Side-chain swaps in a minibinder for a Lactobacillales relaxase-domain protein

The target is a relaxase/mobilization nuclease domain-containing protein from Lactobacillales.

Target sequence: PTWKDQIRQAVDHTMQNPLIRDFQAFQADLKQQAVKVWERGKHLTYQLLGTNYKSRGTKLGLDYEKETIFNELASRQTQARINQQPVRTINATIDPAQSNPGRTPKLPGHSDSTASHS

Starting binder: MLMMVLKMVKYIYEKFSSYKEISMLMNAVFNKYSMFFSWDEKMIIRRAMQKYKRKARRAEAKRNGLPVPKEDNQ

Computed backbone of the complex, before any changes:
Amino acid sequence: PTWKDQIRQAVDHTMQNPLIRDFQAFQADLKQQAVKVWERGKHLTYQLLGTNYKSRGTKLGLDYEKETIFNELASRQTQARINQQPVRTINATIDPAQSNPGRTPKLPGHSDSTASHS
Amino acid sequence: MLMMVLKMVKYIYEKFSSYKEISMLMNAVFNKYSMFFSWDEKMIIRRAMQKYKRKARRAEAKRNGLPVPKEDNQ
Repeated sequence: PTWKDQIRQAVDHTMQNPLIRDFQAFQADLKQQAVKVWERGKHLTYQLLGTNYKSRGTKLGLDYEKETIFNELASRQTQARINQQPVRTINATIDPAQSNPGRTPKLPGHSDSTASHS
Repeated sequence: MLMMVLKMVKYIYEKFSSYKEISMLMNAVFNKYSMFFSWDEKMIIRRAMQKYKRKARRAEAKRNGLPVPKEDNQ
């Protein structure tokens, strides 16, 4: 596979693990696969460690853009908080079953300003 | 379930002429129900939505006699 494919495969592997729920975990898991990622403005940049091969997420494809990754991680974090609240909610009289029937809306970080359309 | 969603995406974008409004609606629906799909399934859905959005945008430009936007899949 090309060096870009190697980066894509590493990101896919990381994101296939649903326990990756924030950017720090995303960065750490990618680092275990010899991929460095960092924010640069509205972009993410990925680099194969030990090489000069680096690329912005937009050049790798829709799934690897900052908006896509951050929306997914935010969604995962929101879902994790919903799943955790039943214990605290039971002490406060709220029914956990209500929090799951239709899935709650996403957190306000919902900026689908739509990197998918370019 | 994935196959039904993919068919729905194709149908909606091909049927309706206002690609911007339909794209906004499809993105909102996708985000609302994203917890039902794995990363791999979401990749497939996102790419299908992008594919049909591009087709609809080109079709709209042709209907209106405007320059057809170039698609860049690279």

All structures and outcomes here are computed rather than measured, so real binding may differ.

Trial 1. Does A28E, in the binder's second helix, improve the fit to the target?

Result: No, predicted binding is about the same. Neither alanine nor glutamate makes a lasting target contact, although the binder's pose shifts. The starting design remains the current lead.

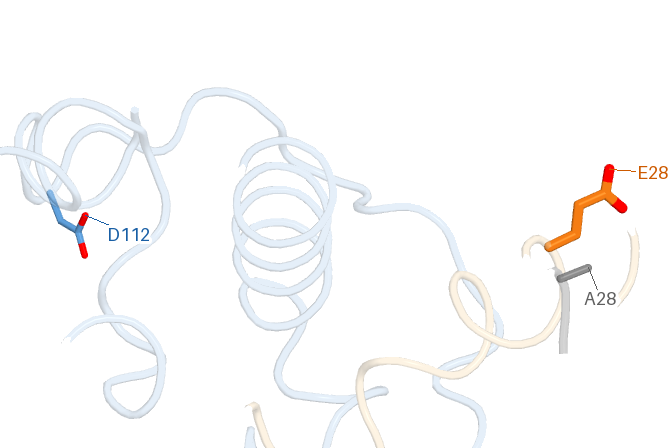
A28E with target D112, showing the old side chain in grey, the new in orange and the target residue in blue. Throughout, dashed lines are the polar contacts of just the one model drawn; the description keeps to bonds found in a majority of the models.

Trial 2. Does R46N, in the binder's third helix, favour or disfavour binding?

Result: It strongly disfavours predicted binding and is dropped. Arginine lies against target L62 and T68 and forms a salt bridge with target D63. With asparagine, the binder cannot be placed reliably, probably because a short, neutral side chain supplies neither the reach nor the charge.

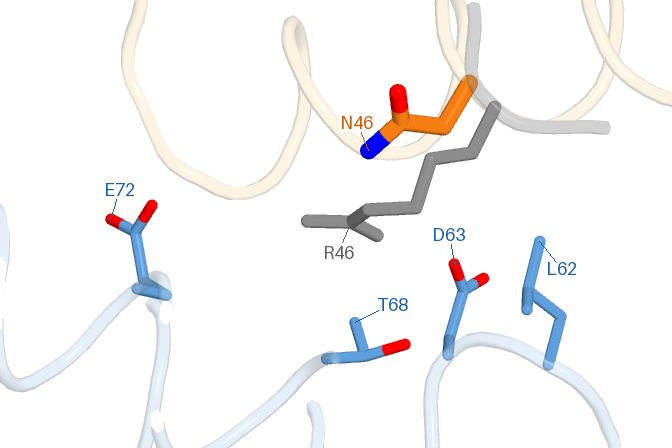
R46N with target L62, D63, T68 and E72.

Trial 3. Briefly, what does the second-helix swap M35F do to binding?

Result: It improves predicted binding and joins the current lead. Methionine only grazes target Q79, whereas phenylalanine rests against it. The broad ring may offer more packing surface, but the pose also moves, so the cause is uncertain.

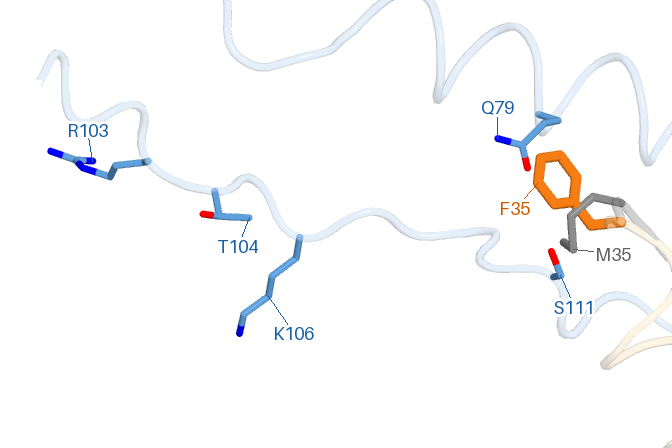
M35F with target Q79, R103, T104, K106 and S111.

Trial 4. Does F30V, also in the second helix, improve complementarity?

Result: No, modelled binding is far worse, and binder F30 stays. Neither residue holds a target contact, so contacts do not explain the loss. The pose changes, perhaps because the smaller, branched valine supports the binder's helical fold less well.

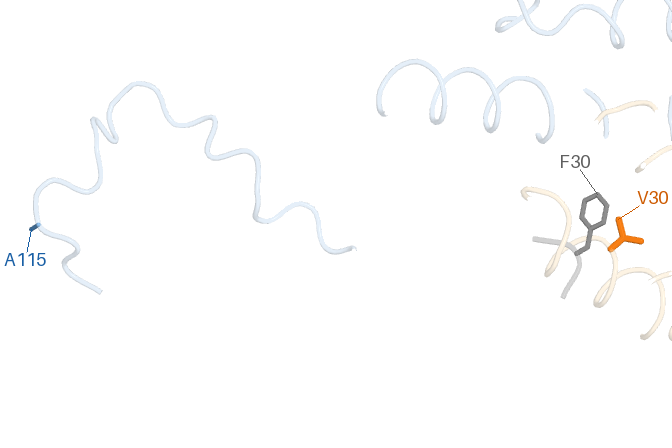
F30V with target A115.

Trial 5. Is D40G, in the third helix, favourable or unfavourable for binding?

Result: It is predicted to be highly unfavourable and is discarded. Aspartate makes a hydrogen bond to target Q16; with glycine, that contact disappears and the binder shifts. Glycine's flexibility may also loosen the helix.

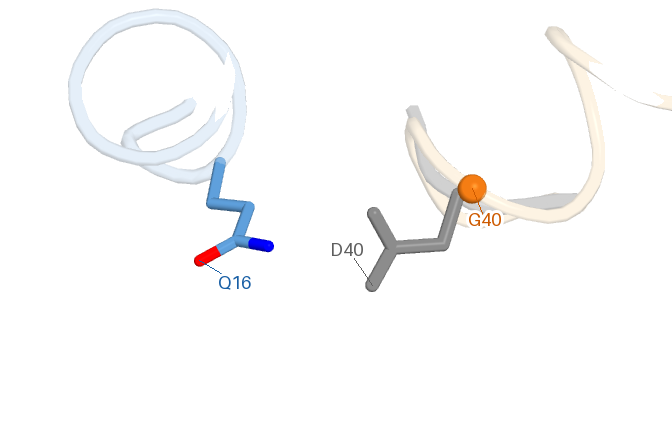
D40G with target Q16.

Trial 6. In short, how does M43K, in the third helix, affect binding?

Result: It improves computed binding and is carried forward. Like methionine, lysine packs against target D12 and D63, but in an adjusted pose it adds a salt bridge to D12 and a hydrogen bond to target Y64. A long chain with a positive tip seems well matched to this acidic patch.

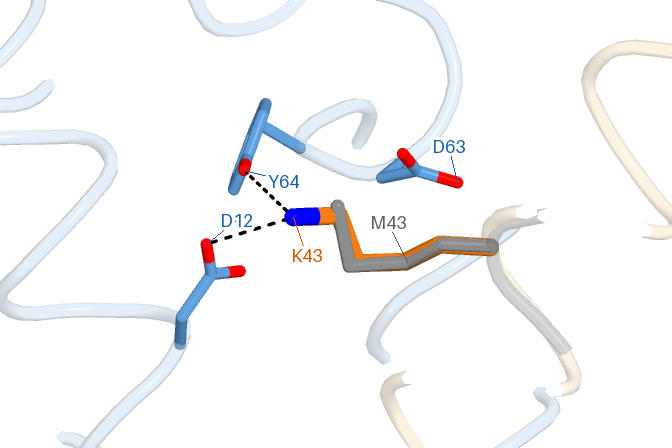
M43K with target D12, D63 and Y64.

Trial 7. Does Q74E, at the end of the binder's tail, improve the interface?

Result: No, expected binding is essentially unchanged, and the swap is not kept. Neither residue engages the target steadily, so the added charge appears to have no partner.

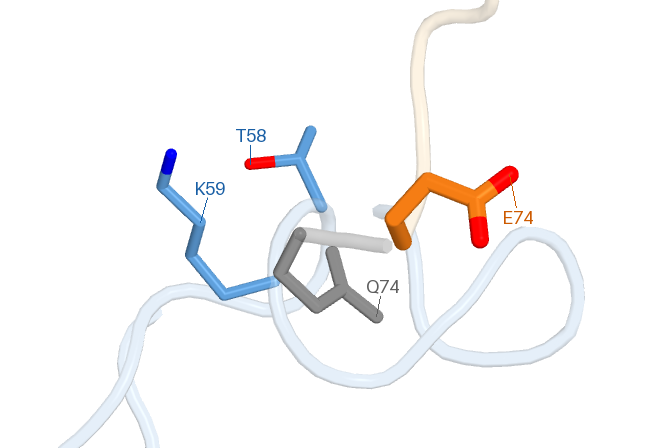
Q74E with target T58 and K59.

Trial 8. Does K20E+F35M, both in the second helix, favour or disfavour binding?

Result: It favours predicted binding, and the pair enters the current lead. Binder position 20 has no stable target contact before or after, while the restored methionine only brushes target Q79, where phenylalanine had packed. These contacts do not explain the gain, and neither swap can be credited alone. The ring at position 35 is evidently dispensable in this combination.

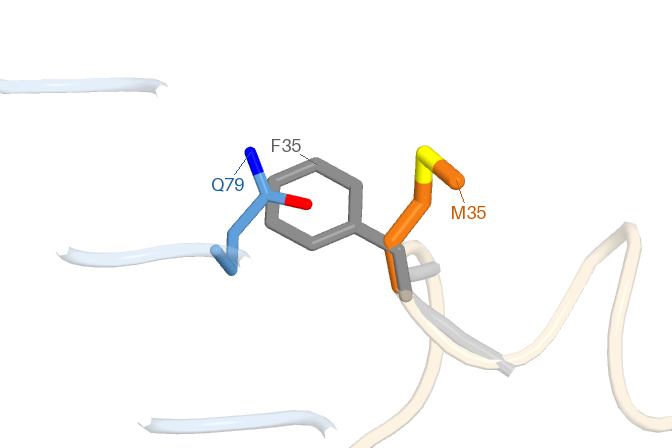
F35M with target Q79.

Trial 9. Briefly, what does K43H+R46F, in the third helix, do to binding?

Result: It severely impairs predicted binding and is set aside. The original residues form salt bridges to target D12 and D63, whereas the variant has no dependable pose. Two largely uncharged rings probably suit those acids poorly, though their effects cannot be separated.

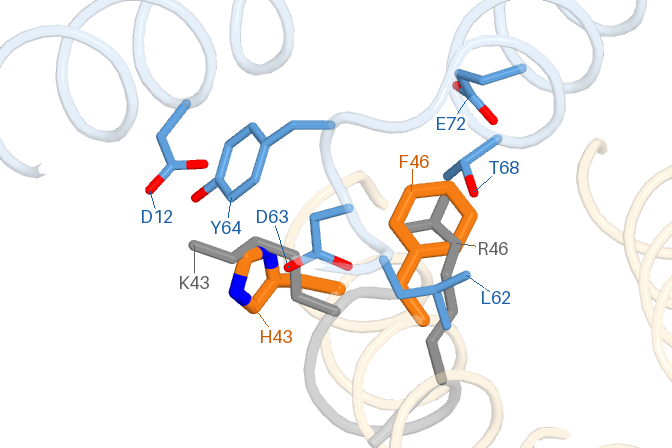
K43H+R46F with target D12, L62, D63, Y64, T68 and E72.

Trial 10. Does W39A+R46S, in the same helix, improve complementarity?

Result: No, computed binding worsens greatly, and the current lead stands. Binder W39 nestles among target D12, M15, Q16, D63, I69 and E72 and hydrogen-bonds to D12. The variant cannot be positioned with confidence, plausibly because two small residues replace neither that broad surface nor the arginine's salt bridge.

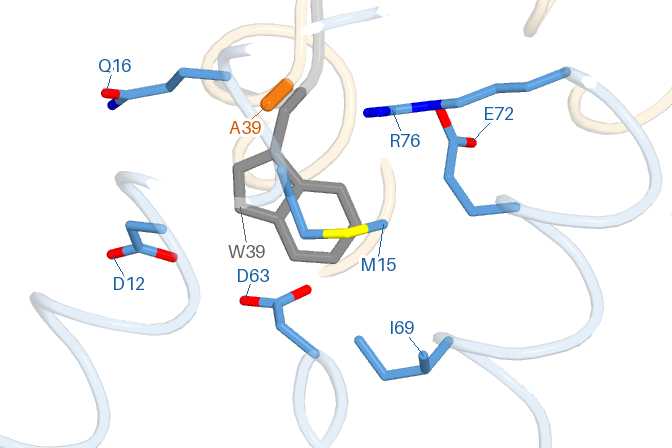
W39A, overlaid on the earlier pose, with target D12, M15, Q16, D63, I69, E72 and R76.

Trial 11. Does R46K help or hinder binding?

Result: It greatly hinders predicted binding, so arginine stays. Lysine keeps the positive charge but loses the salt bridge to target D63 and only skims target L62 and T68. Binder W39 trades packing against target Q16 for T68, and binder Q50 loses its packing against L62. Charge alone appears insufficient: arginine's extra reach and flat guanidinium group may let it pack and pair at once.

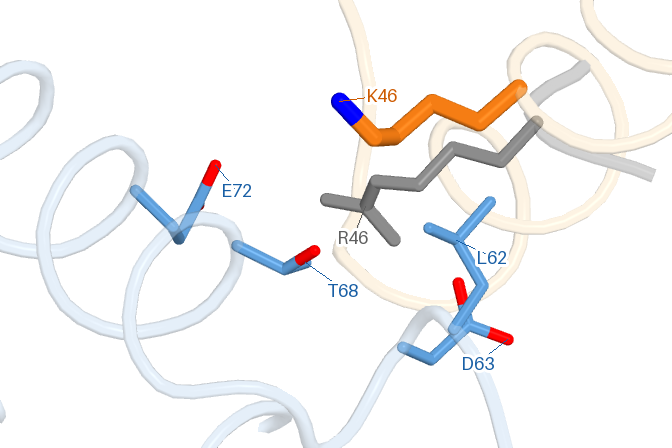
R46K with target L62, D63, T68 and E72.

Trial 12. In short, how does R46E+Q50L, in the third helix, affect binding?

Result: It sharply impairs modelled binding and is dropped. Both original residues lean on target L62, and no trustworthy pose emerges after the swaps. Glutamate could repel target D63, the arginine's former partner, but this trial does not isolate that effect.

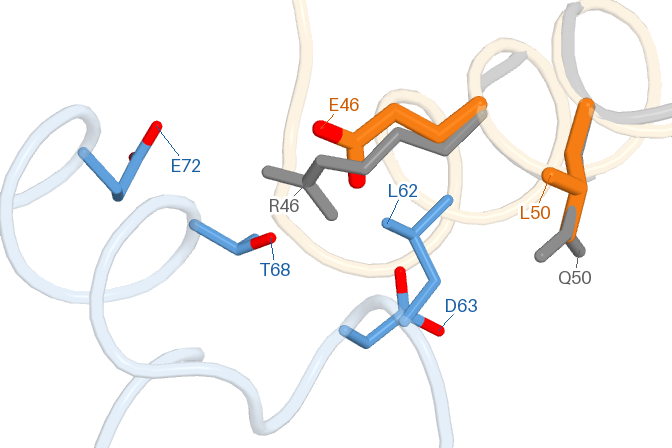
R46E+Q50L, overlaid on the earlier pose, with target L62, D63, T68 and E72.

Trial 13. Does W39S improve the fit to the target?

Result: No, predicted binding is far worse, and tryptophan is retained. This swap alone leaves the binder's placement uncertain. Serine can form hydrogen bonds, but is probably too small to cover target M15, I69 and their polar neighbours as the indole ring does.

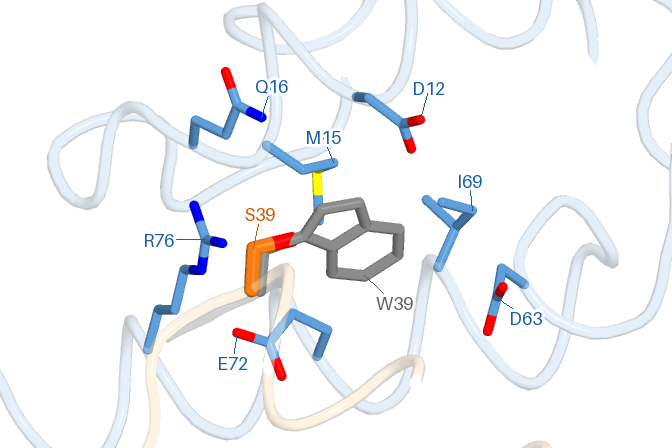
W39S, overlaid on the earlier pose, with target D12, M15, Q16, D63, I69, E72 and R76.

Trial 14. Does K43E+R46S favour or disfavour binding?

Result: It heavily disfavours computed binding and is not kept. The pair removes salt-bridge partners of target D12 and D63, and no reliable complex is predicted. Charge repulsion and lost packing could both contribute.

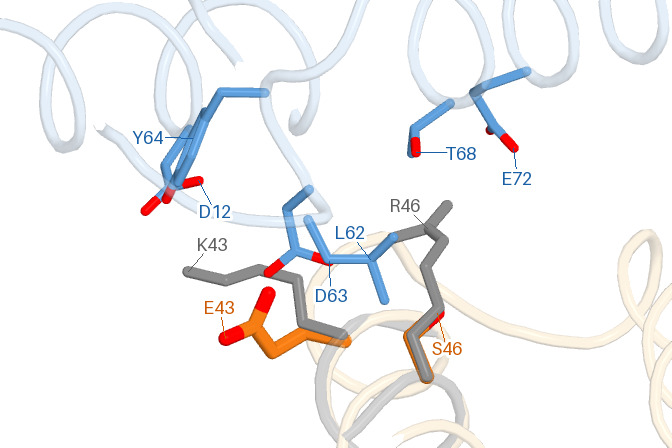
K43E+R46S, overlaid on the earlier pose, with target D12, L62, D63, Y64, T68 and E72.

Trial 15. Briefly, what does R47A, in the third helix, do to binding?

Result: It has little predicted effect, and the current lead keeps R47. Alanine gives up a salt bridge to target D63 and makes no steady contact of its own. That bridge may be redundant because binder K43 and R46 already engage the same aspartate.

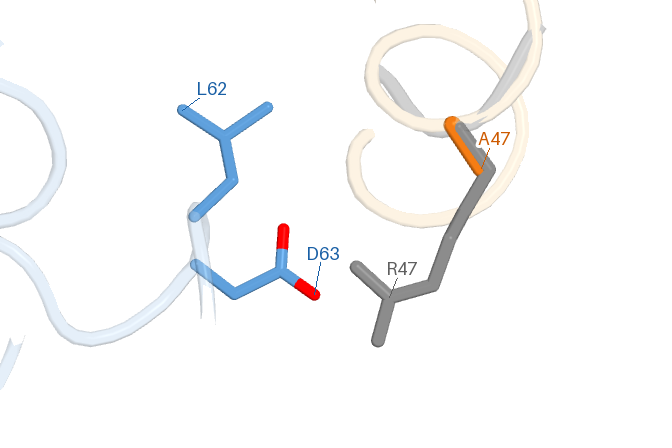
R47A with target L62 and D63.

Trial 16. Does W39N+R46H improve the interface?

Result: No, expected binding falls steeply, and the pair is discarded. The tryptophan's wide packing and the arginine's bridge to target D63 give way to an uncertain pose. Both replacements are smaller and histidine is mostly neutral, so either could be responsible.

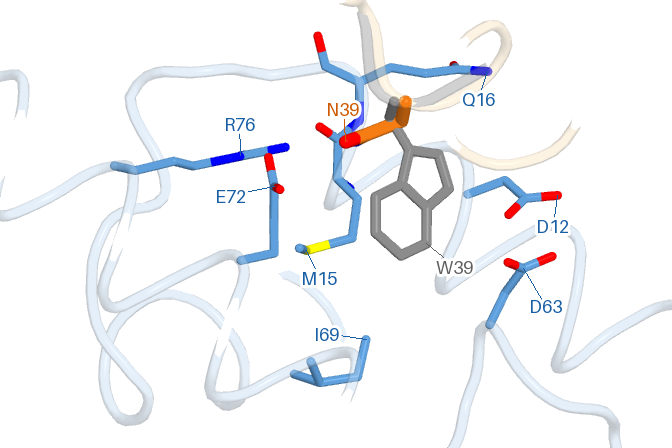
W39N, overlaid on the earlier pose, with target D12, M15, Q16, D63, I69, E72 and R76.

Trial 17. Does R46N help or hinder binding now that the current lead carries K20E+M43K?

Result: It again greatly hinders predicted binding and is dropped. Asparagine makes only glancing contact with target L62, D63 and T68, with no salt bridge. Binder K43 also loses its hydrogen bond to target Y64, suggesting that the arginine helps hold neighbouring contacts in place.

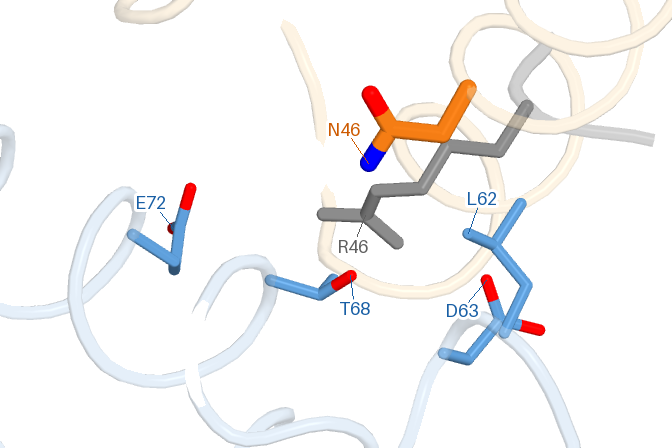
R46N with target L62, D63, T68 and E72.

Trial 18. In short, how does Q50L alone affect binding?

Result: Predicted binding hardly changes, and glutamine stays. Both side chains rest against target L62, so greater hydrophobicity seems to add little. This points to R46E as the likely source of the loss in trial 12.

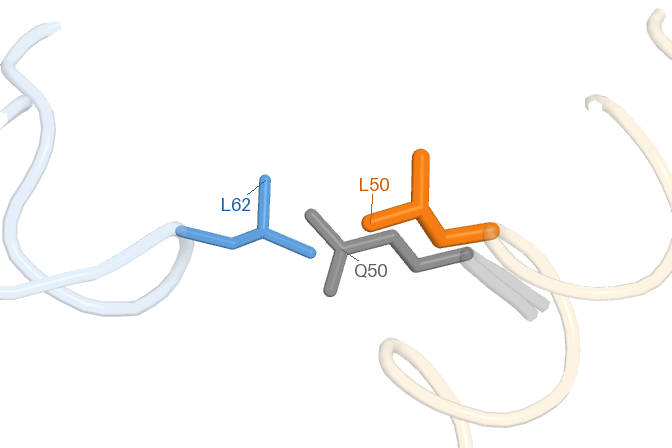
Q50L with target L62.

The best design overall carries K20E+M43K, with position 35 back at methionine. Its predicted binding is far better than the starting design's, and its interface is modelled with confidence.

Final binder: MLMMVLKMVKYIYEKFSSYEEISMLMNAVFNKYSMFFSWDEKKIIRRAMQKYKRKARRAEAKRNGLPVPKEDNQ

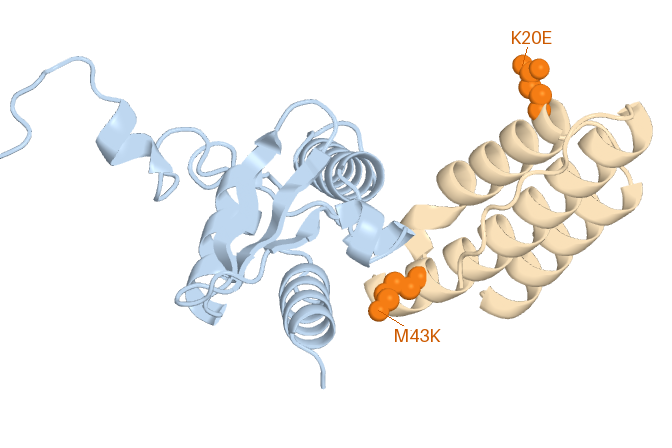
The final complex, with the target in pale blue, the binder in pale orange and the K20E+M43K side chains as orange spheres.

For this target, the predictions favour a binder helix that presents a large aromatic ring and long, positive side chains to an acidic, helical surface. Binder position 39 wants tryptophan for broad packing and a hydrogen bond to target D12. Position 46 wants arginine, spanning target L62, D63 and T68. Position 43 does better with lysine than methionine, reaching target D12 and Y64, and position 40 prefers aspartate, bonded to target Q16, over glycine. Binder K42 pairs with target E72 but is untested, while positions 28, 47, 50 and 74 tolerate the swaps tried.

The predictions argue against shrinking binder W39, replacing R46 even with lysine, or putting glycine at position 40. They also favour keeping binder F30 over valine, even though it makes no lasting contact with the target.